Scientist: The target is subunit S of a restriction endonuclease from Bacteroidales, possibly just one domain of it. What is the site like?

Colleague: It is mostly helical, with hydrophobic side chains among polar and charged ones, and includes a loop near the target's N terminus. Every structure and binding effect discussed here is predicted rather than measured.

Scientist: Here is the target sequence: MANNSNKNKCNVPHLRFPEFCGEWETKSINDLADVIGGGTPDTTVKSYWDGEIQWFTPSEIGKNKFVDASLRTITEDGLNNSSAKLLPPNTILLSSRATIGECSLSLRECATNQGFQSLVSKKCNIDFLYYLIQTKKKDLIRKSCGSTFLEISANEVRKIQVSVPSDVEQQKIAELLSLIDKRIATQNKIIEDLKKLKSAIIEK

The starting design is a 73-residue minibinder with three helices: MSRDDRRYEENIETNERLQRLFRALRKNLMGFAGGMSYDDLFDQLEEVLSENPDATEEERERFRRARRSLLRR

Computed backbone of the complex, before any changes:
Amino acid sequence: MANNSNKNKCNVPHLRFPEFCGEWETKSINDLADVIGGGTPDTTVKSYWDGEIQWFTPSEIGKNKFVDASLRTITEDGLNNSSAKLLPPNTILLSSRATIGECSLSLRECATNQGFQSLVSKKCNIDFLYYLIQTKKKDLIRKSCGSTFLEISANEVRKIQVSVPSDVEQQKIAELLSLIDKRIATQNKIIEDLKKLKSAIIEK
Amino acid sequence: MSRDDRRYEENIETNERLQRLFRALRKNLMGFAGGMSYDDLFDQLEEVLSENPDATEEERERFRRARRSLLRR
Repeated sequence: MANNSNKNKCNVPHLRFPEFCGEWETKSINDLADVIGGGTPDTTVKSYWDGEIQWFTPSEIGKNKFVDASLRTITEDGLNNSSAKLLPPNTILLSSRATIGECSLSLRECATNQGFQSLVSKKCNIDFLYYLIQTKKKDLIRKSCGSTFLEISANEVRKIQVSVPSDVEQQKIAELLSLIDKRIATQNKIIEDLKKLKSAIIEK
Repeated sequence: MSRDDRRYEENIETNERLQRLFRALRKNLMGFAGGMSYDDLFDQLEEVLSENPDATEEERERFRRARRSLLRR
């Protein structure tokens, strides 16, 4: 008889700051954030584009924790005459197609195309949620629909179950992970600079 | 192999090692199943920083402080 059956789950993390105790609380993504899809203004209407509103596509997210300037921008008219939604700063831009589960945090207000299910926090530390959603990549893929092209709906994202600690614990966890993330970002920049140097030498 | 090629490859290797350590730490902080011991995790993180010439002493101290916070001294 197995005393450690699969029903004996304890929501206590393996590594923990010693001042915290007790189980993490099970919640859905819907309990923690608003899940907001995007849209694409009519590309044939010139007045919808080249405005002041950043507008991201999935190819622009996932490499860096933060994104700021997008490749293309839209106008207020573009926003108001499409399914695009204006998102506040510090929104998790979560890819719902192709690269399901890749994400970045926006630095300023922005919009996205339809390949996103963006998370606007309502009851969760945004940096913590950014790292937490990355632990759910397999669940996101599993809940995706399609035989040829995988896509996850907003409703399926809302249903994803997570466990969260107190706000204070969320902040300490996010701060620690951010410390390593910053080191990784520095290494990525060094690698990119060395790559550019190598390319410049070869062209001579 | 040139010095620049070796430096490029060393930075790639450092980055892959950091990414593995990041994923391990995230799994241990946010997961409920056991993993690598956190002494092993922090030993490797501090080693990577000590071997990296562009890491500052302030950065190394931030990691040491974080480690002490987890282990309560």

What happens with Ser69Arg in the binder's third helix?

Colleague: The change is computed to be favorable. Ser69 only grazes target Phe17 and Pro18, whereas Arg69 forms a salt bridge with target Glu175. A long, positive side chain reaching that acid probably helps, although contacts around binder Asn28 and Leu29 also shift. Arg69 joins the parent sequence, the best design so far, on which each trial is built and judged.

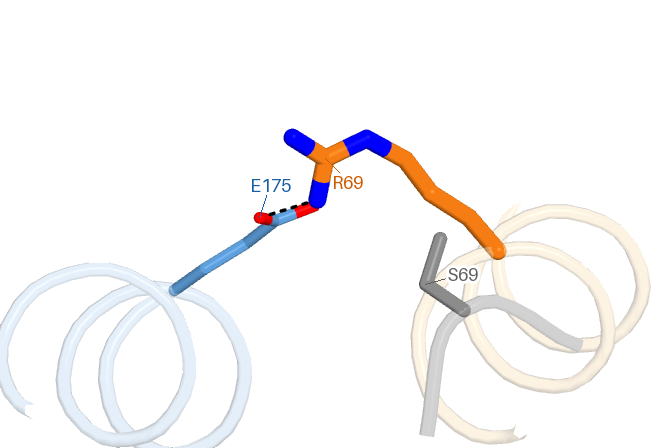
Ser69Arg is shown near target Glu175, with the old binder laid onto the new pose, the old side chain gray, the new one orange and the target residue blue. Each close-up shows one of several predicted models, with close polar atoms joined by dashes; the description keeps to bonds found in a majority of the models.

Scientist: What about Arg7Glu in the first helix?

Colleague: That variant is expected to be a much weaker binder, so Arg7 stays. Both side chains rest against target Leu194, though binder Asn11 and Asn28 lose hydrogen bonds elsewhere. Reversing the charge may be the problem, but the contacts do not clearly explain so large an effect.

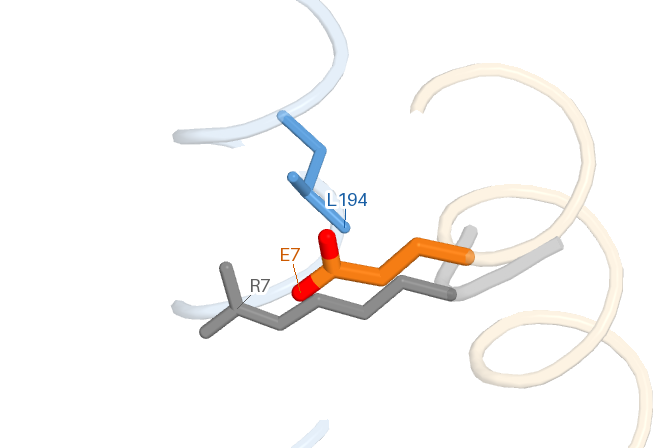
Binder change Arg7Glu is shown beside target Leu194.

Scientist: How does Tyr38Met fare in the second helix?

Colleague: It is computed to be unfavorable. Tyr38 lies against target Leu15, Arg16, Phe17 and Leu176, while methionine keeps only Leu15. The broad aromatic ring seems to span the target's loop and helix in a way that a slender chain cannot. The parent sequence keeps tyrosine.

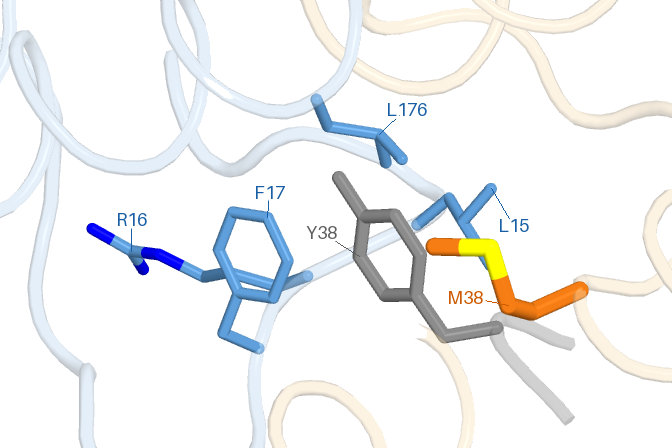
Tyr38Met appears with target Leu15, Arg16, Phe17 and Leu176.

Scientist: Back in the binder's first helix, what does Asn11Ser do?

Colleague: A weaker binder is expected, and the change is dropped. Asn11 hydrogen bonds to target Gln187 through both its side chain and its backbone, and touches target Ile190. Serine trades these for a contact with target Ile191. Although polar, it may be too short to reach the same partner.

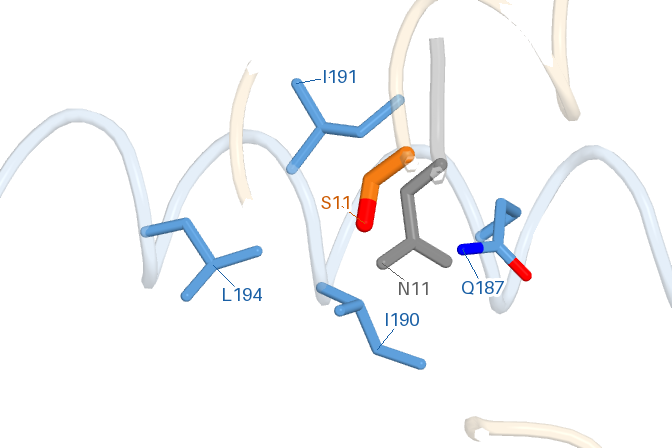
Asn11Ser is shown among target Gln187, Ile190, Ile191 and Leu194.

Scientist: And Arg26Phe, farther along that helix?

Colleague: This design is expected to be a stronger binder. Arg26 hydrogen bonds to target Gln134 and touches Thr135. Phenylalanine gives up the bond and settles against target Tyr131, Thr135 and Leu177. Nearby, binder Met30 leaves target Thr135 and gains Phe128, Tyr131 and Leu132. The likely benefit is fuller hydrophobic packing across this patch. Phe26 is carried forward with Arg69.

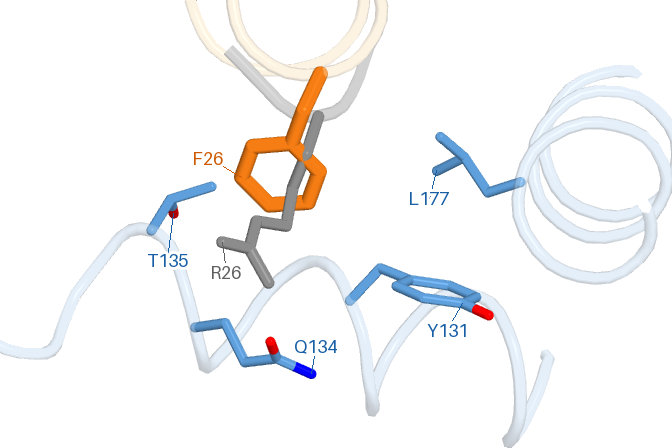
Arg26Phe appears with target Tyr131, Gln134, Thr135 and Leu177.

Scientist: What does Phe26Gln do at the same position?

Colleague: The change is computed to be unfavorable, so Phe26 remains. Glutamine hydrogen bonds to target Gln134 and the backbone of Tyr131, and still touches Thr135, but loses the ring's packing against Tyr131 and Leu177. Both polar residues tried here make hydrogen bonds and both trail phenylalanine, suggesting that covering nonpolar surface is worth more at this spot.

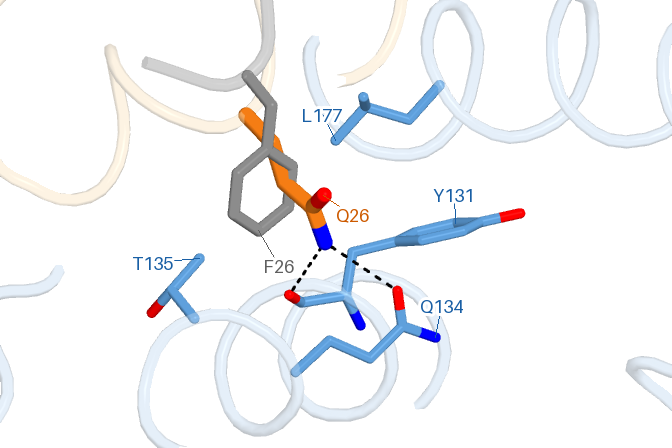
Phe26Gln is drawn beside target Tyr131, Gln134, Thr135 and Leu177.

Scientist: How does the trial of Ile12Val, also in the first helix, turn out?

Colleague: Predicted binding is about the same. Either residue touches target Ile191, so isoleucine's extra carbon appears dispensable. With no clear gain, the parent sequence retains Ile12.

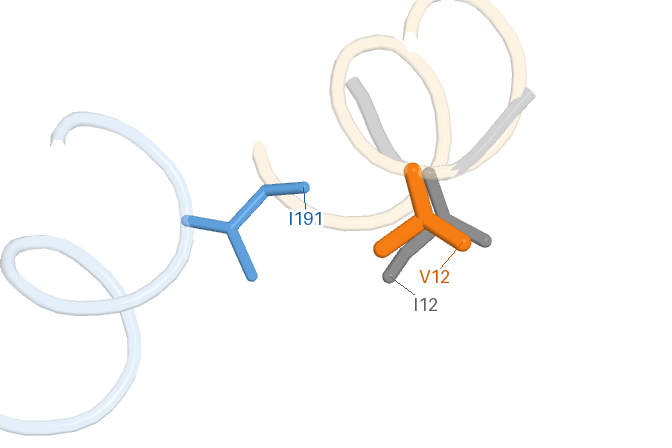
Ile12Val is shown next to target Ile191.

Scientist: What happens with Asn11Ala in the binder?

Colleague: It is computed to be strongly unfavorable and is set aside. Alanine preserves the backbone hydrogen bond to target Gln187, but loses the side-chain bond and the contact with target Ile190. New contacts elsewhere, including a bond from binder Asn52 to target Gln187, do not make up the difference. Serine also lacks the side-chain bond, which points to asparagine's amide, though the contacts leave unclear why alanine costs more.

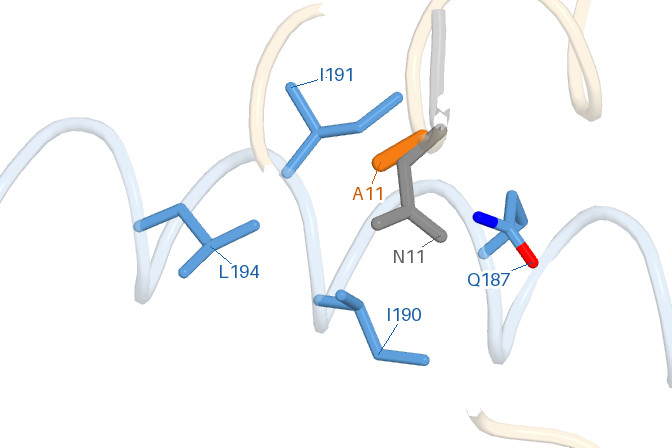
Asn11Ala appears among target Gln187, Ile190, Ile191 and Leu194.

Scientist: And Leu70Lys in the third helix?

Colleague: A much weaker binder is expected. Leu70 nestles against target Phe17, Lys172 and Leu176, while lysine keeps only Phe17. It probably sacrifices hydrophobic packing while bringing a positive charge near target Lys172. Leucine stays.

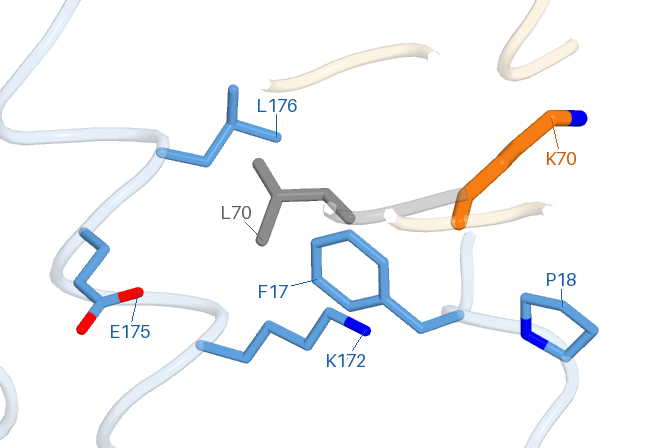
Leu70Lys is shown with target Phe17, Pro18, Lys172, Glu175 and Leu176.

Scientist: What about Ala33Thr, in the loop after the first helix?

Colleague: The change is computed to be roughly neutral and is not adopted. Alanine just brushes target His14, and threonine brushes His14 and Leu15. Neither engages enough, it seems, for the added bulk or hydroxyl to matter.

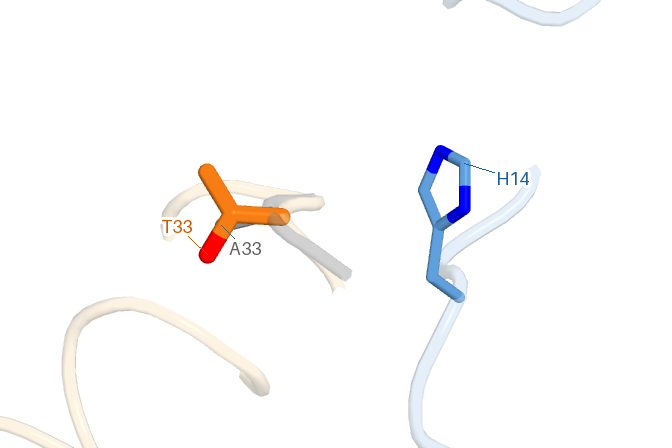
Ala33Thr is drawn near target His14.

Scientist: How does Asp4Glu fare, near the start of the first helix?

Colleague: Expected binding is essentially unchanged, and Asp4 remains. A glancing contact with target Leu197 gives way to one with target Ile201. At this edge of the interface, lengthening the acid appears to find no useful partner.

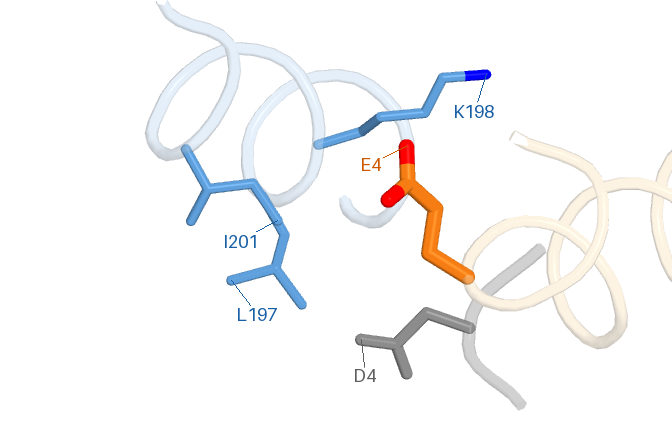
Asp4Glu appears with target Leu197, Lys198 and Ile201.

Scientist: What does Phe22Gln do in that helix?

Colleague: The variant is expected to be a weaker binder. Phe22 contacts target Tyr131, Leu177, Ile180, Asp181 and Ile184. Glutamine keeps the isoleucines and hydrogen bonds to Asp181, but loses Tyr131 and Leu177, while binder Met30 also parts from target Leu177. As at binder position 26, a hydrogen bond seems a poor exchange for a ring on hydrophobic surface. Phe22 is retained.

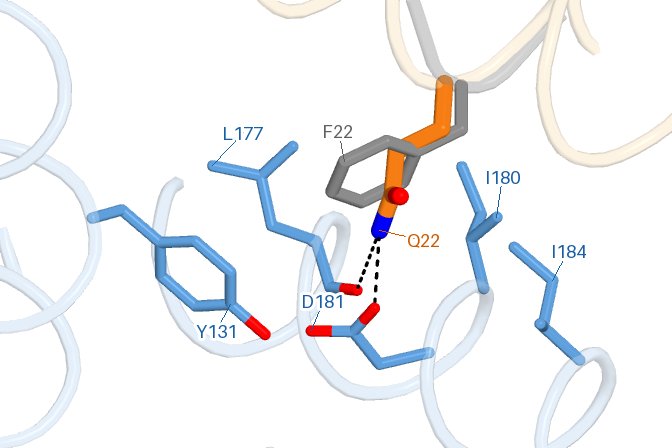
Phe22Gln is shown among target Tyr131, Leu177, Ile180, Asp181 and Ile184.

Scientist: And Glu59Asp in the third helix?

Colleague: It is computed to make little difference, so Glu59 stays. Both acids form a salt bridge with target Arg183, suggesting that either length serves. Binder Asn11 loses its backbone hydrogen bond to target Gln187 here without evident cost, so that bond may be less important than the side-chain one.

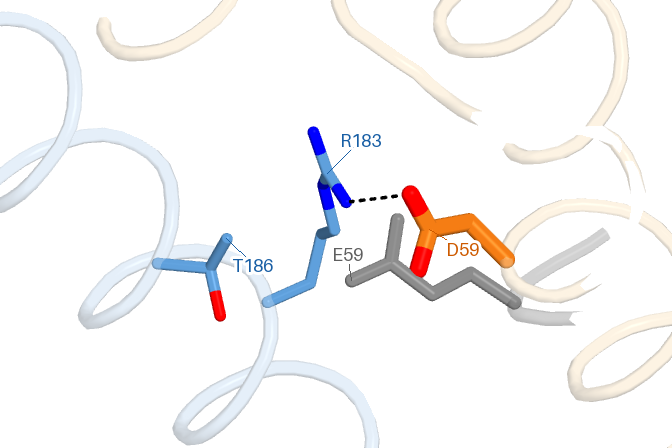
Glu59Asp is drawn with target Arg183 and Thr186.

Scientist: What comes of Ile12Leu in the first helix?

Colleague: A similar binder is expected, leaving the parent sequence as it is. Leucine touches target Ile191, just as isoleucine and valine do. This contact appears tolerant of how a hydrophobic side chain branches.

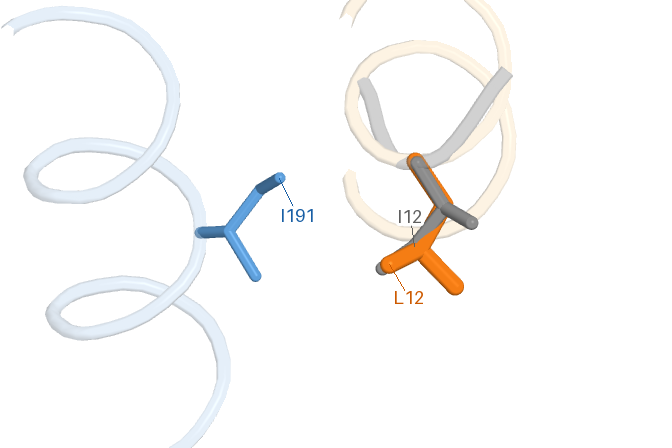
Ile12Leu appears beside target Ile191.

Scientist: How about Leu18Tyr, in the middle of that helix?

Colleague: That change is computed to be highly unfavorable. Leu18 rests on target Ile184, and tyrosine adds target Arg183. However, binder Thr14 loses its contact with target Gln187, and binder Asn11 loses its backbone bond to that residue and shifts from target Ile190 to Ile191. The bulkier ring may disturb the neighboring fit, despite some contacts gained elsewhere. Leu18 is kept.

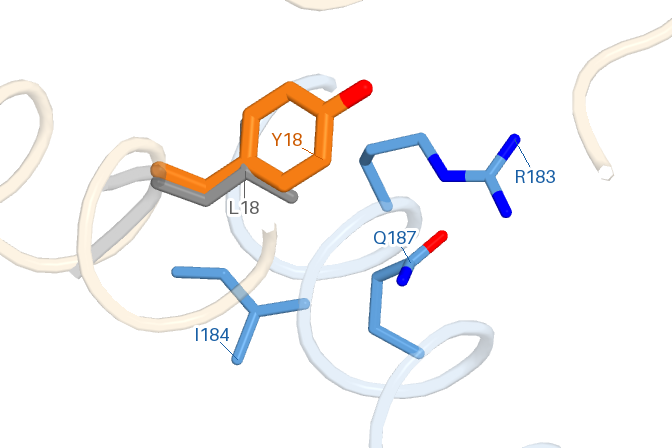
Leu18Tyr is shown with target Arg183, Ile184 and Gln187.

Scientist: What does the binder's Asn11Pro trial give?

Colleague: It is expected to give a far weaker binder, so asparagine stays. Proline touches target Ile190 and Leu194 but makes no hydrogen bond to Gln187. Binder Arg7 and Tyr8 also lose their contacts with target Leu194 and Lys195, respectively. Like serine and alanine, proline lacks the side-chain amide, and its constrained backbone may distort the helix as well.

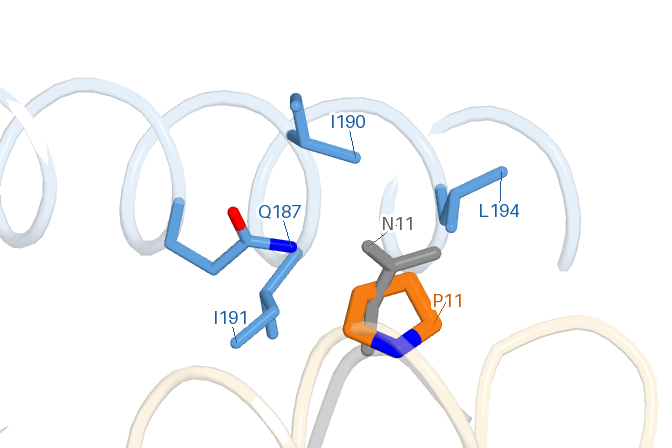
Asn11Pro is drawn among target Gln187, Ile190, Ile191 and Leu194.

Scientist: And Ser37Thr, in the loop before the second helix?

Colleague: Computed binding stays about level, and the change is not kept. Both residues only skim target Leu15, so the extra methyl group probably has little to rest against. Binder Phe32 gains a contact with target Cys10 without apparent benefit.

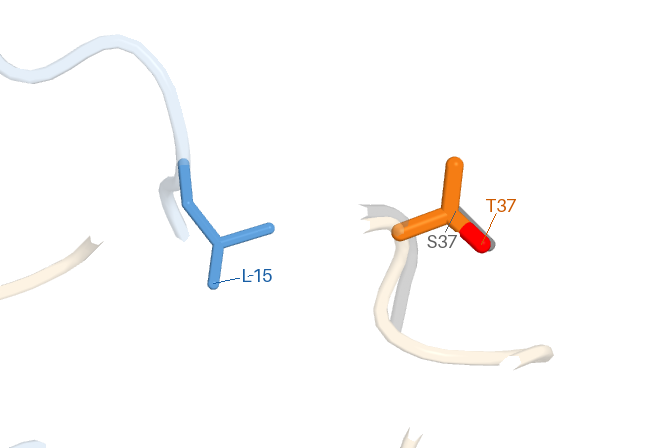
Ser37Thr appears near target Leu15.

Scientist: What happens with Phe22Ile in the first helix?

Colleague: It is computed to be unfavorable, and Phe22 remains. Isoleucine keeps target Leu177 and Ile180 but loses Tyr131, Asp181 and Ile184. Binder Met30 also loses target Tyr131 and Leu177, while gaining Trp24. Taken with glutamine, this suggests that the position needs the ring's breadth, and that hydrophobicity alone is insufficient.

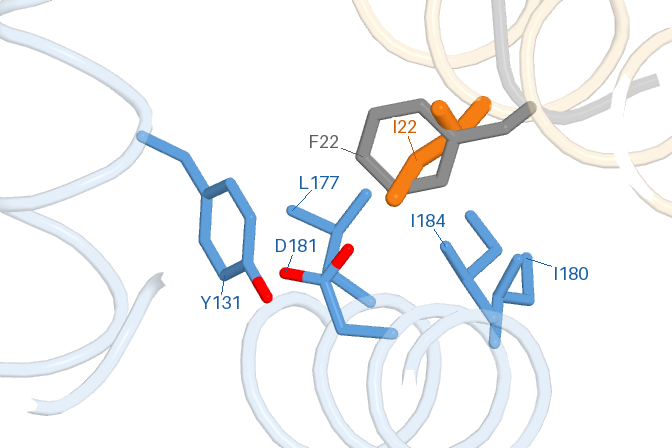
Phe22Ile is shown with target Tyr131, Leu177, Ile180, Asp181 and Ile184.

Scientist: Which design is best overall?

Colleague: The one carrying Ser69Arg and Arg26Phe. It is expected to be a much stronger binder than the starting design, and its interface is predicted with confidence. Its sequence is: MSRDDRRYEENIETNERLQRLFRALFKNLMGFAGGMSYDDLFDQLEEVLSENPDATEEERERFRRARRRLLRR

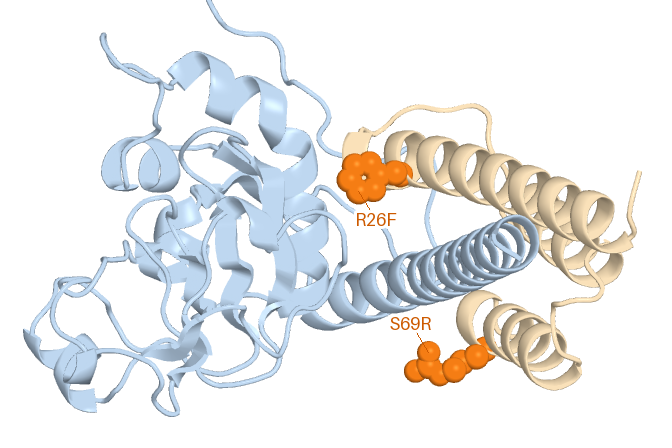
The whole final complex is shown with the target pale blue, the binder pale orange and the changed side chains, Phe26 and Arg69, as orange spheres.

Scientist: So what does this target want from a binder?

Colleague: The predictions favor broad hydrophobic coverage. That means phenylalanines at binder positions 22 and 26 against target Tyr131 and Leu177, with binder Tyr38 and Leu70 against target Phe17 and Leu176. Around these, they favor well-placed polar partners: binder Asn11 for target Gln187, binder Arg69 for target Glu175, and either acid at binder position 59 for target Arg183. They also prefer leucine to tyrosine at binder position 18, and arginine to glutamate at 7.

Modest changes at binder positions 4, 12, 33 and 37 are computed to matter little. The predictions argue against trading the binder's rings at 22, 26 and 38 for the nonaromatic residues tried, even when a hydrogen bond is gained, and against placing lysine at 70 or removing the amide at 11.